The target is the protein TusC, with this sequence: MKRIAFVFSTVPHGTAAGREGLDALLATSALTDELAVFFIADGVFQLLPGQKPDAVLARDYIATFKLLDLYDIEQCWVCAASLRERGLDPQTPFVVEATPLEADALRRELANYDVILRF

The starting nanobody, numbered sequentially along its chain: QVQLQESGGGLVQAGGSLRLSCAASERTSDFAAMGWFRQGPGKEREFAAAIRGSGTRTYYADSVKGRFTISRDNDKNTVYLQMNSLKPDDTAVYYCAAQEYYYWGNLFPPSYFDYWGQGTQVTVSS

Co-folded model of the target and the binder:
Amino acid sequence: MKRIAFVFSTVPHGTAAGREGLDALLATSALTDELAVFFIADGVFQLLPGQKPDAVLARDYIATFKLLDLYDIEQCWVCAASLRERGLDPQTPFVVEATPLEADALRRELANYDVILRF
Amino acid sequence: QVQLQESGGGLVQAGGSLRLSCAASERTSDFAAMGWFRQGPGKEREFAAAIRGSGTRTYYADSVKGRFTISRDNDKNTVYLQMNSLKPDDTAVYYCAAQEYYYWGNLFPPSYFDYWGQGTQVTVSS
Repeated sequence: MKRIAFVFSTVPHGTAAGREGLDALLATSALTDELAVFFIADGVFQLLPGQKPDAVLARDYIATFKLLDLYDIEQCWVCAASLRERGLDPQTPFVVEATPLEADALRRELANYDVILRF
Repeated sequence: QVQLQESGGGLVQAGGSLRLSCAASERTSDFAAMGWFRQGPGKEREFAAAIRGSGTRTYYADSVKGRFTISRDNDKNTVYLQMNSLKPDDTAVYYCAAQEYYYWGNLFPPSYFDYWGQGTQVTVSS
């Protein structure tokens, strides 16, 4: 079974990438537990409560990340440097538990995966 | 509307044990964390223990580590605090609390808890 990394790197607003990534992640989790979730760069904003994409056609898919707990997805990582660069400190609330990693550790963790899907 | 109800408080002699329960009106796994705070006479409310909603990870204040154990029964929507080797300094009102969101720094100040019970008195006599 291939090990799959789901990398969220874009903001929750203005595109469908985050929603598509979440849908793919949840569908894949029904078939394998050899997967992990990474939040890097602007993707770290997908962890924040109250994110609303475009108000006209928006759906609040950020609250749906809480489903990771129900699907027992425990390998969830976030780039610590990306958090600091965006002014997000340790007191910042997240909708899902994500473990911060420094850049070197993040690269090493990503290297454990055979397939990398970017959103 | 989220409601938390504590039970199990009472009077116990030093060295004794007590088990507190916190029944939640919603599934305990729907919260990022649930935990216990306590407020002794003339003191500020302080963190005692917490458990994450989805996992088994637990956290304890240094003052209770090794003596208190927090656990969860998802079928009963209940979180427990098993308190062993009780000391008079453990005398306090114990409050159950729940967080809606995760905090990546593992901080448990009272202001990060969104829901609170009414408290149950624990009195440890010498």

All structures and effects here come from computational prediction, not measurement, and real binding may differ.

The first candidate carried Y59M, in the binder's CDR2, where the tyrosine only grazed target E97. The mutation was predicted to be harmless, with no clear gain, so the starting design remained the incumbent. Methionine found no lasting partner, and binder S54 lost its hydrogen bond to target D69. Neither interaction seems to have mattered much at this stage.

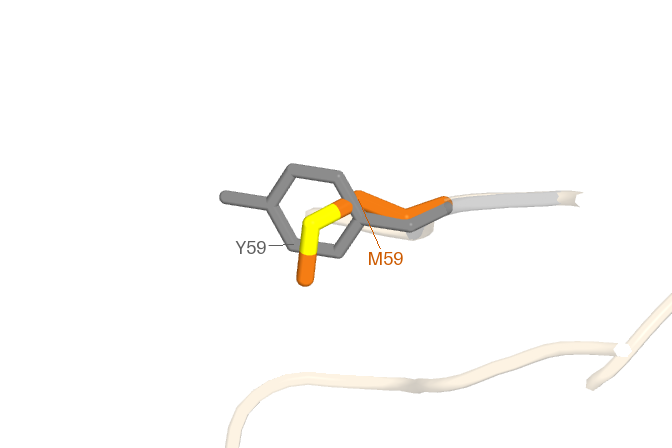
Y59M with the old binder laid onto the new pose and no target residue near enough to draw; close-ups show old side chains in gray, new ones in orange and target residues in blue. Throughout, dashed lines are the polar contacts of just the one model drawn; the discussion ignores those that don't recur across predictions.

Y59H put a smaller, more polar ring in the same spot at the edge of target E97. This too was predicted to be harmless, and the incumbent stayed. Histidine made no steady contact, again suggesting that the position contributed little.

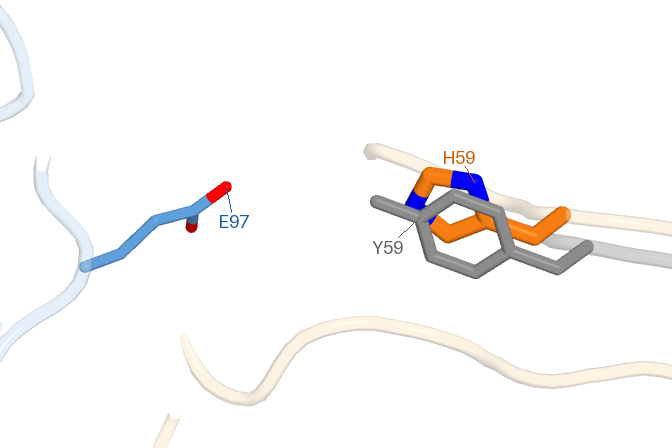
Y59H beside target E97.

Y101R moved to CDR3, replacing a tyrosine that lay against target P49 and P93. The prediction was plainly harmful, and the mutation was dropped. The binder could no longer be placed with confidence. Proline rings pair well with aromatic faces, and a flexible, charged arginine was probably a poor substitute.

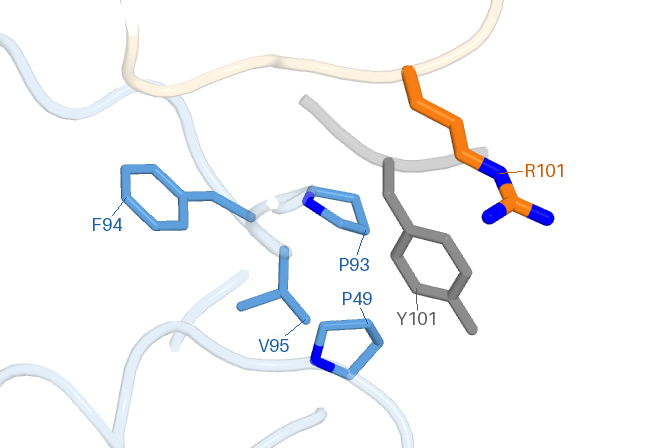
Y101R with target P49, P93, F94 and V95.

W104Q exchanged a CDR3 tryptophan that contacted target L83, D89, P90, F94 and P100 and hydrogen-bonded to the backbone of D89. It was predicted to be plainly helpful and became the incumbent. Glutamine kept the packing against P90, F94 and P100 but lost the rest. The salt bridge from binder R52 to target E97 and the hydrogen bond from binder S54 to target D69 also disappeared. These losses do not explain the gain, though a slimmer side chain may have fitted the site more easily.

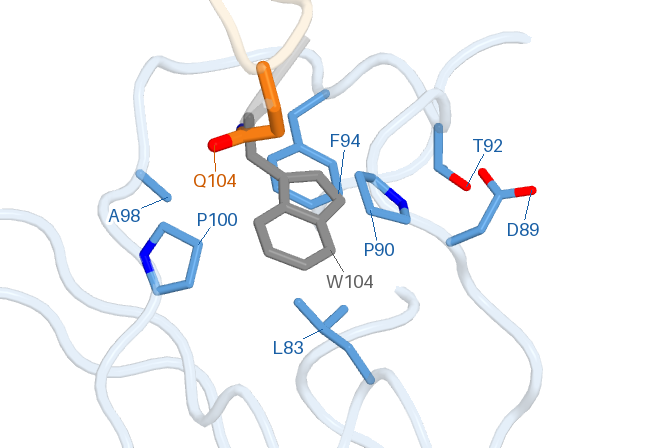
W104Q among target L83, D89, P90, T92, F94, A98 and P100.

Next came D30W/Y103E. In CDR1, D30 had only brushed target K66, while Y103 in CDR3 rested on target Q91 and P93. The pair was predicted to be very harmful and was discarded. No reliable binding arrangement emerged. Trading a packed ring for a negative charge was a plausible cause, but the bulky new tryptophan could also have contributed.

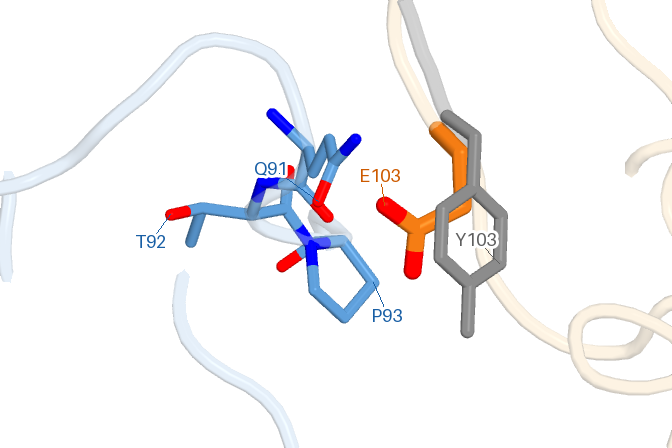
Y103E with target Q91, T92 and P93, the variant laid onto the earlier design's pose.

Y101A cut back the tyrosine that, in the incumbent, covered target P49, P93, F94 and V95. A large harmful effect was predicted, so the tyrosine stayed. The model could not settle on a complex, probably because a methyl group left most of this nonpolar patch uncovered.

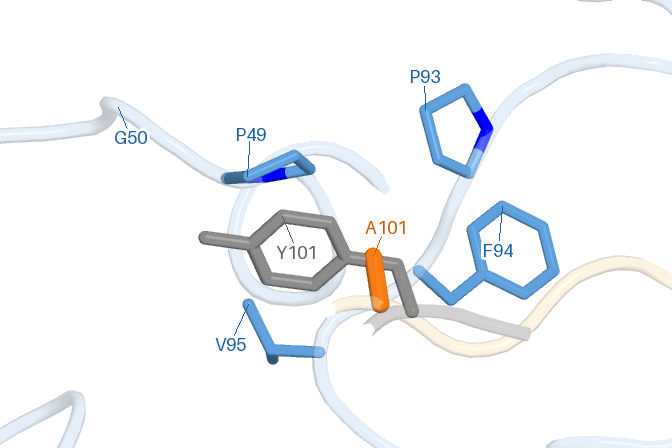
Y101A with target P49, G50, P93, F94 and V95.

Y103V changed only the binder residue lying on target Q91 and P93. It was predicted to be strongly harmful and was not kept. The binder's placement became uncertain. Valine is hydrophobic but short and branched, so this stretch of target loop apparently needed the reach or flat face of tyrosine.

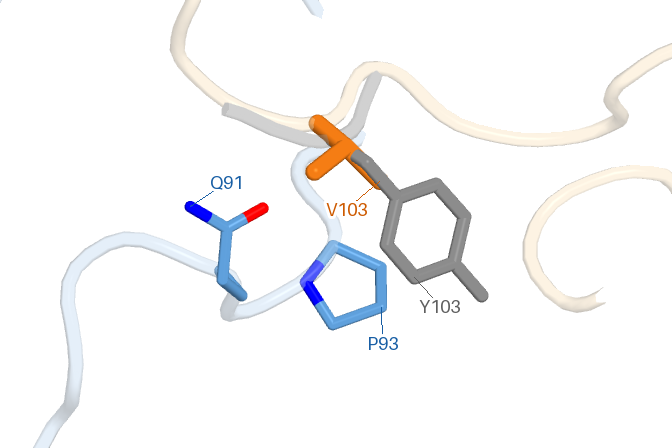
Y103V beside target Q91 and P93.

D30N/S54D removed a negative charge from CDR1 and added one to CDR2. The old residues had made only glancing contact, with target K66 and E97 respectively. Together the mutations were predicted to be harmless, leaving the incumbent in place. Neither new side chain engaged the target steadily, which fits two peripheral positions tolerating small polar residues.

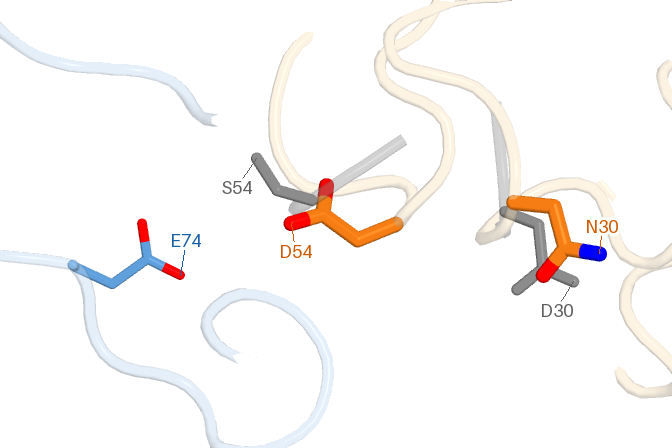
D30N/S54D with target E74, the old binder laid onto the new pose.

Y102Q/Y112V replaced two CDR3 tyrosines. Y102 had hydrogen-bonded to target D69, packed along target V95, V96 and E97, and joined target F94 through a backbone-to-backbone hydrogen bond, whereas Y112 hardly reached target Q91. The combination was predicted to be severely harmful and was set aside. It yielded no dependable pose. Y102 was the likelier source, since its ring may have held the backbone in position, but the two mutations were not separated.

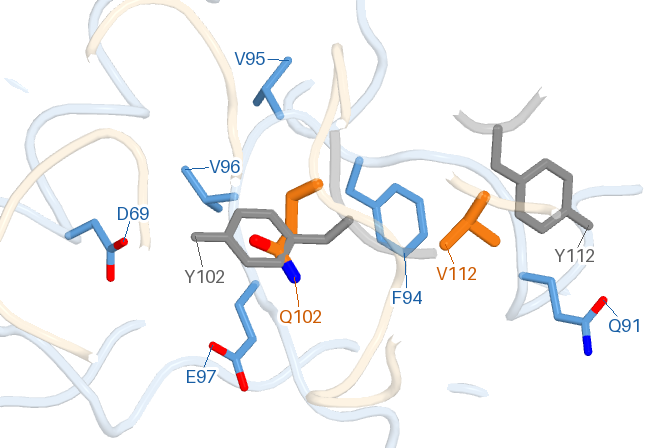
Y102Q/Y112V with target D69, Q91, F94, V95, V96 and E97.

In E100L/Y101G, also in CDR3, the binder gave up a glutamate salt-bridged to target K66 and the ring covering target P49, P93, F94 and V95. The predicted effect was very harmful, and the incumbent stood. No convincing complex formed in the model. Given the alanine result, losing the ring could have been enough, although glycine's flexibility and the missing salt bridge may have added to the damage.

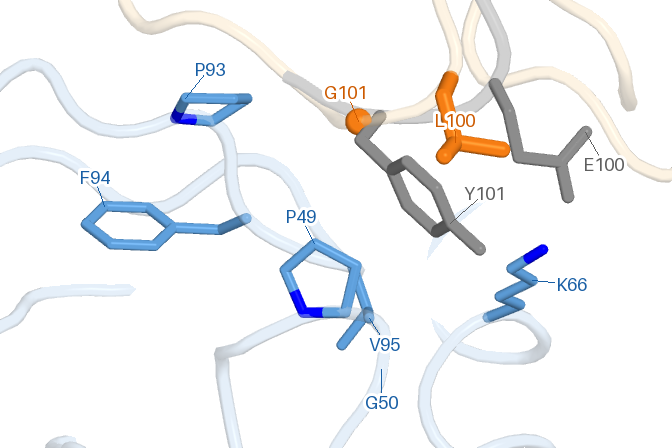
E100L/Y101G with target P49, G50, K66, P93, F94 and V95.

Y101F removed just the hydroxyl from that same ring on target P49, P93, F94 and V95. It was predicted to be harmless but no real improvement, so tyrosine was retained. Phenylalanine still packed against P49, P93 and V95, and binder R52 regained its salt bridge to target E97. Alongside the arginine and alanine results, this suggested that the aromatic ring mattered and the hydroxyl was dispensable.

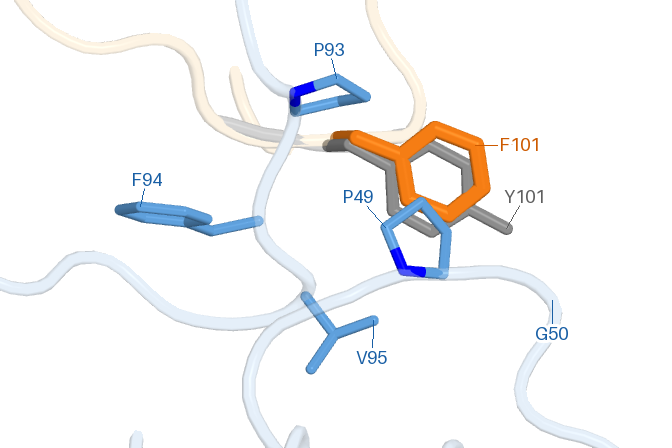
Y101F with target P49, G50, P93, F94 and V95.

P109D altered a CDR3 proline that had no steady contact with the target. This mutation was predicted to be plainly helpful, and it joined W104Q in the incumbent. The aspartate made no lasting contact either, but binder R52 now packed against target D69 and formed salt bridges with both D69 and E97. The benefit was presumably indirect: releasing proline's backbone constraint may have let the binder settle with its arginine closer to these acidic residues.

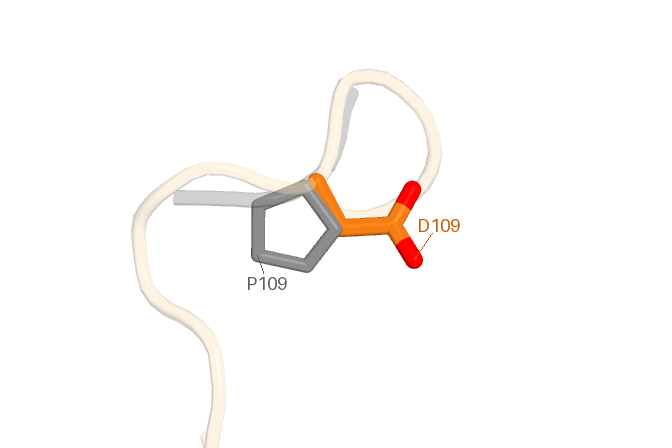
P109D, the old binder laid onto the new pose, with no target residue close enough to draw.

S29L enlarged a CDR1 serine involved in a backbone hydrogen bond with target K66. The change was predicted to be highly harmful and was rejected. Leucine held no steady contact. Binder R52 gained packing on target E97 but lost its packing and salt bridge with target D69, and binder T56 lost a backbone hydrogen bond to target D72. The larger side chain may have shifted the binder enough for a CDR1 change to disturb CDR2.

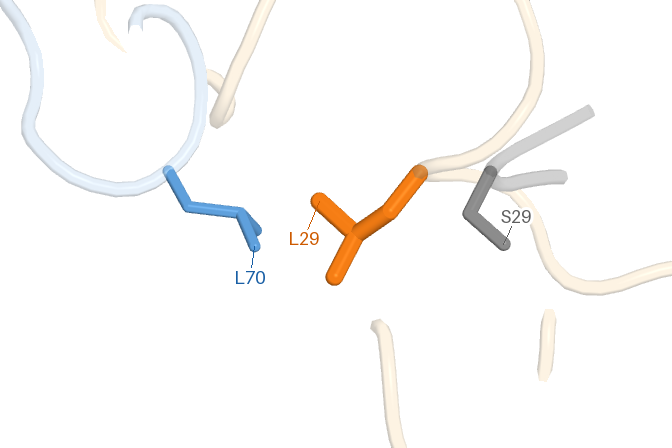
S29L near target L70.

Y103W offered a larger ring where the binder's tyrosine lay along target Q91, T92 and P93. The outcome was predicted to be strongly harmful, and tyrosine stayed. The model found no trustworthy placement. Since both valine and tryptophan had fared badly, the site probably selected for a particular size and shape, beyond hydrophobicity or aromaticity alone.

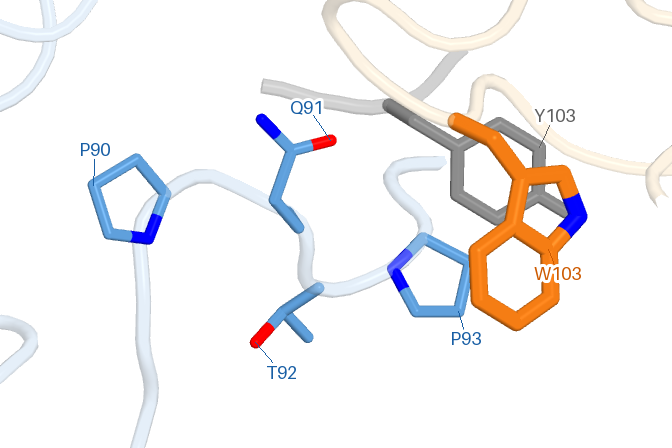
Y103W with target P90, Q91, T92 and P93.

Q99L/Y112H changed two CDR3 residues. Q99 had no regular partner on the target, while Y112 now packed against target Q91 and hydrogen-bonded to it. The pair was predicted to be very helpful and became the incumbent, with W104Q and P109D carried along. Neither new residue touched the target steadily. The gains appeared in CDR2, where S54 packed on target L70 and R57 formed a salt bridge with target E74. A reshaped CDR3 may have seated the binder better, but neither mutation could be credited alone.

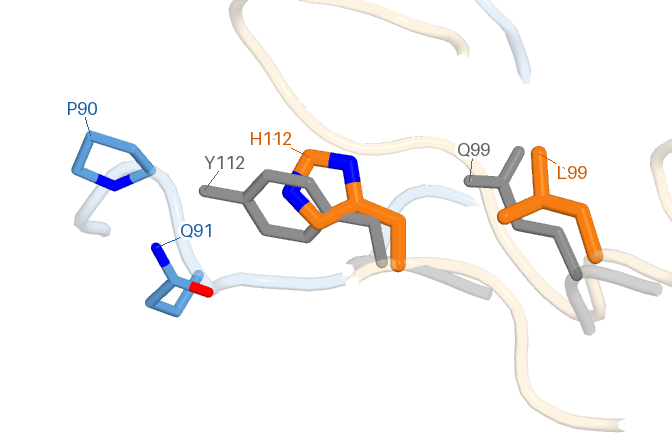
Q99L/Y112H with target P90 and Q91.

S29L/E100N again replaced the binder serine that shared a backbone hydrogen bond with target K66, along with a CDR3 glutamate that by now had no steady target contact. Predicted to be very harmful, the pair was not adopted. The binding pose became unreliable. S29L had already been damaging alone and was the natural suspect, leaving the effect of E100N unknown.

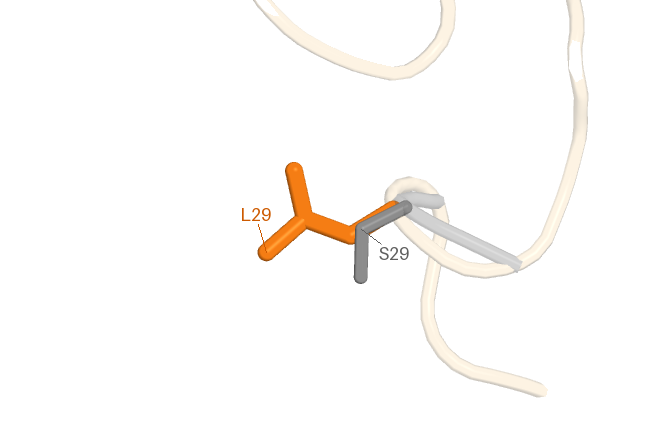
S29L, the variant laid onto the earlier design's pose, with no target residue close enough to draw.

S54L/Y102E replaced the CDR2 serine resting on target L70 and the CDR3 tyrosine that hydrogen-bonded to target D69 and the F94 backbone while packing on D69, V95, V96 and E97. The prediction was severely harmful, so the incumbent was kept. No pose could be assigned with confidence. Glutamate would have removed the ring and put a negative charge near acidic D69 and E97, a likely source of repulsion, though crowding by the leucine could not be excluded.

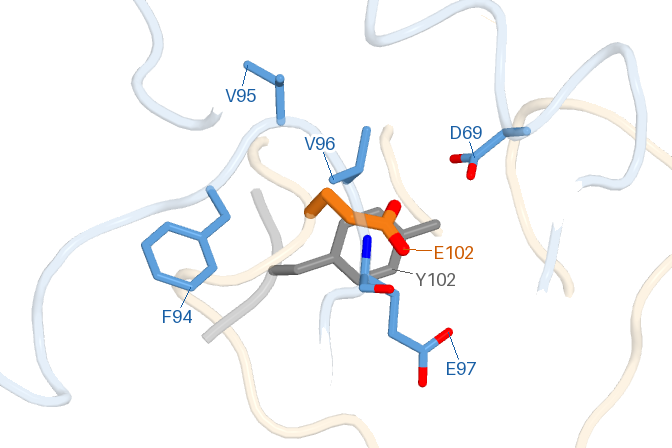
Y102E with target D69, F94, V95, V96 and E97, the variant laid onto the earlier design's pose.

The best design overall carried Q99L/W104Q/P109D/Y112H. It was predicted to be far better than the starting nanobody, with a confidently modelled interface.

Its sequence: QVQLQESGGGLVQAGGSLRLSCAASERTSDFAAMGWFRQGPGKEREFAAAIRGSGTRTYYADSVKGRFTISRDNDKNTVYLQMNSLKPDDTAVYYCAALEYYYQGNLFDPSHFDYWGQGTQVTVSS

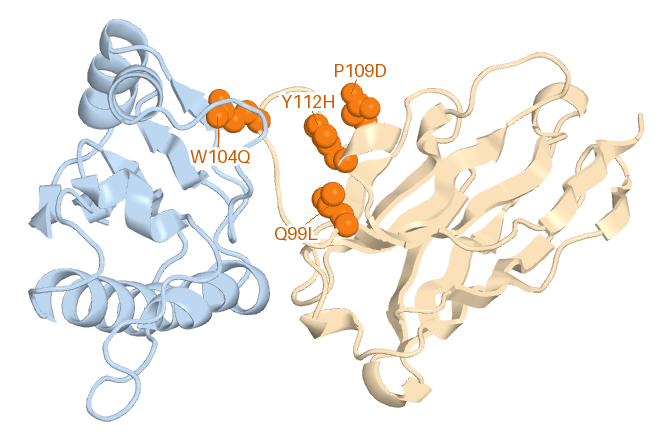
The whole final complex, with the target in pale blue, the binder in pale orange and side chains that differ from the start as orange spheres.

For TusC, the predictions favored a run of aromatic CDR3 residues laid along the target loop from Q91 to E97. Binder position 101 needed a ring, tyrosine or phenylalanine, over target P49, P93 and V95. Y102 linked target D69 to the F94 backbone and appeared worth preserving, although it was only ever changed alongside another residue. Position 103 favored tyrosine over both valine and tryptophan. At 104, glutamine was preferred to tryptophan, packing on target P90, F94 and P100 and, in the final model, hydrogen-bonding to the D89 backbone.

Around this core, the predictions favored positive and polar CDR2 side chains facing the target's acidic residues. Binder R52 paired with target D69 and E97, and binder R57 with target E74, while binder T56 and Y59 hydrogen-bonded to target D72 and E97 respectively. A small serine at binder position 29 suited the approach to target K66. Binder L99, D109 and H112 made no steady contacts and seemed to help indirectly, so CDR3 positions off the interface were worth varying. The changes to avoid were leucine at 29, small or charged replacements for the tyrosines at 101 to 103, and a larger ring at 103.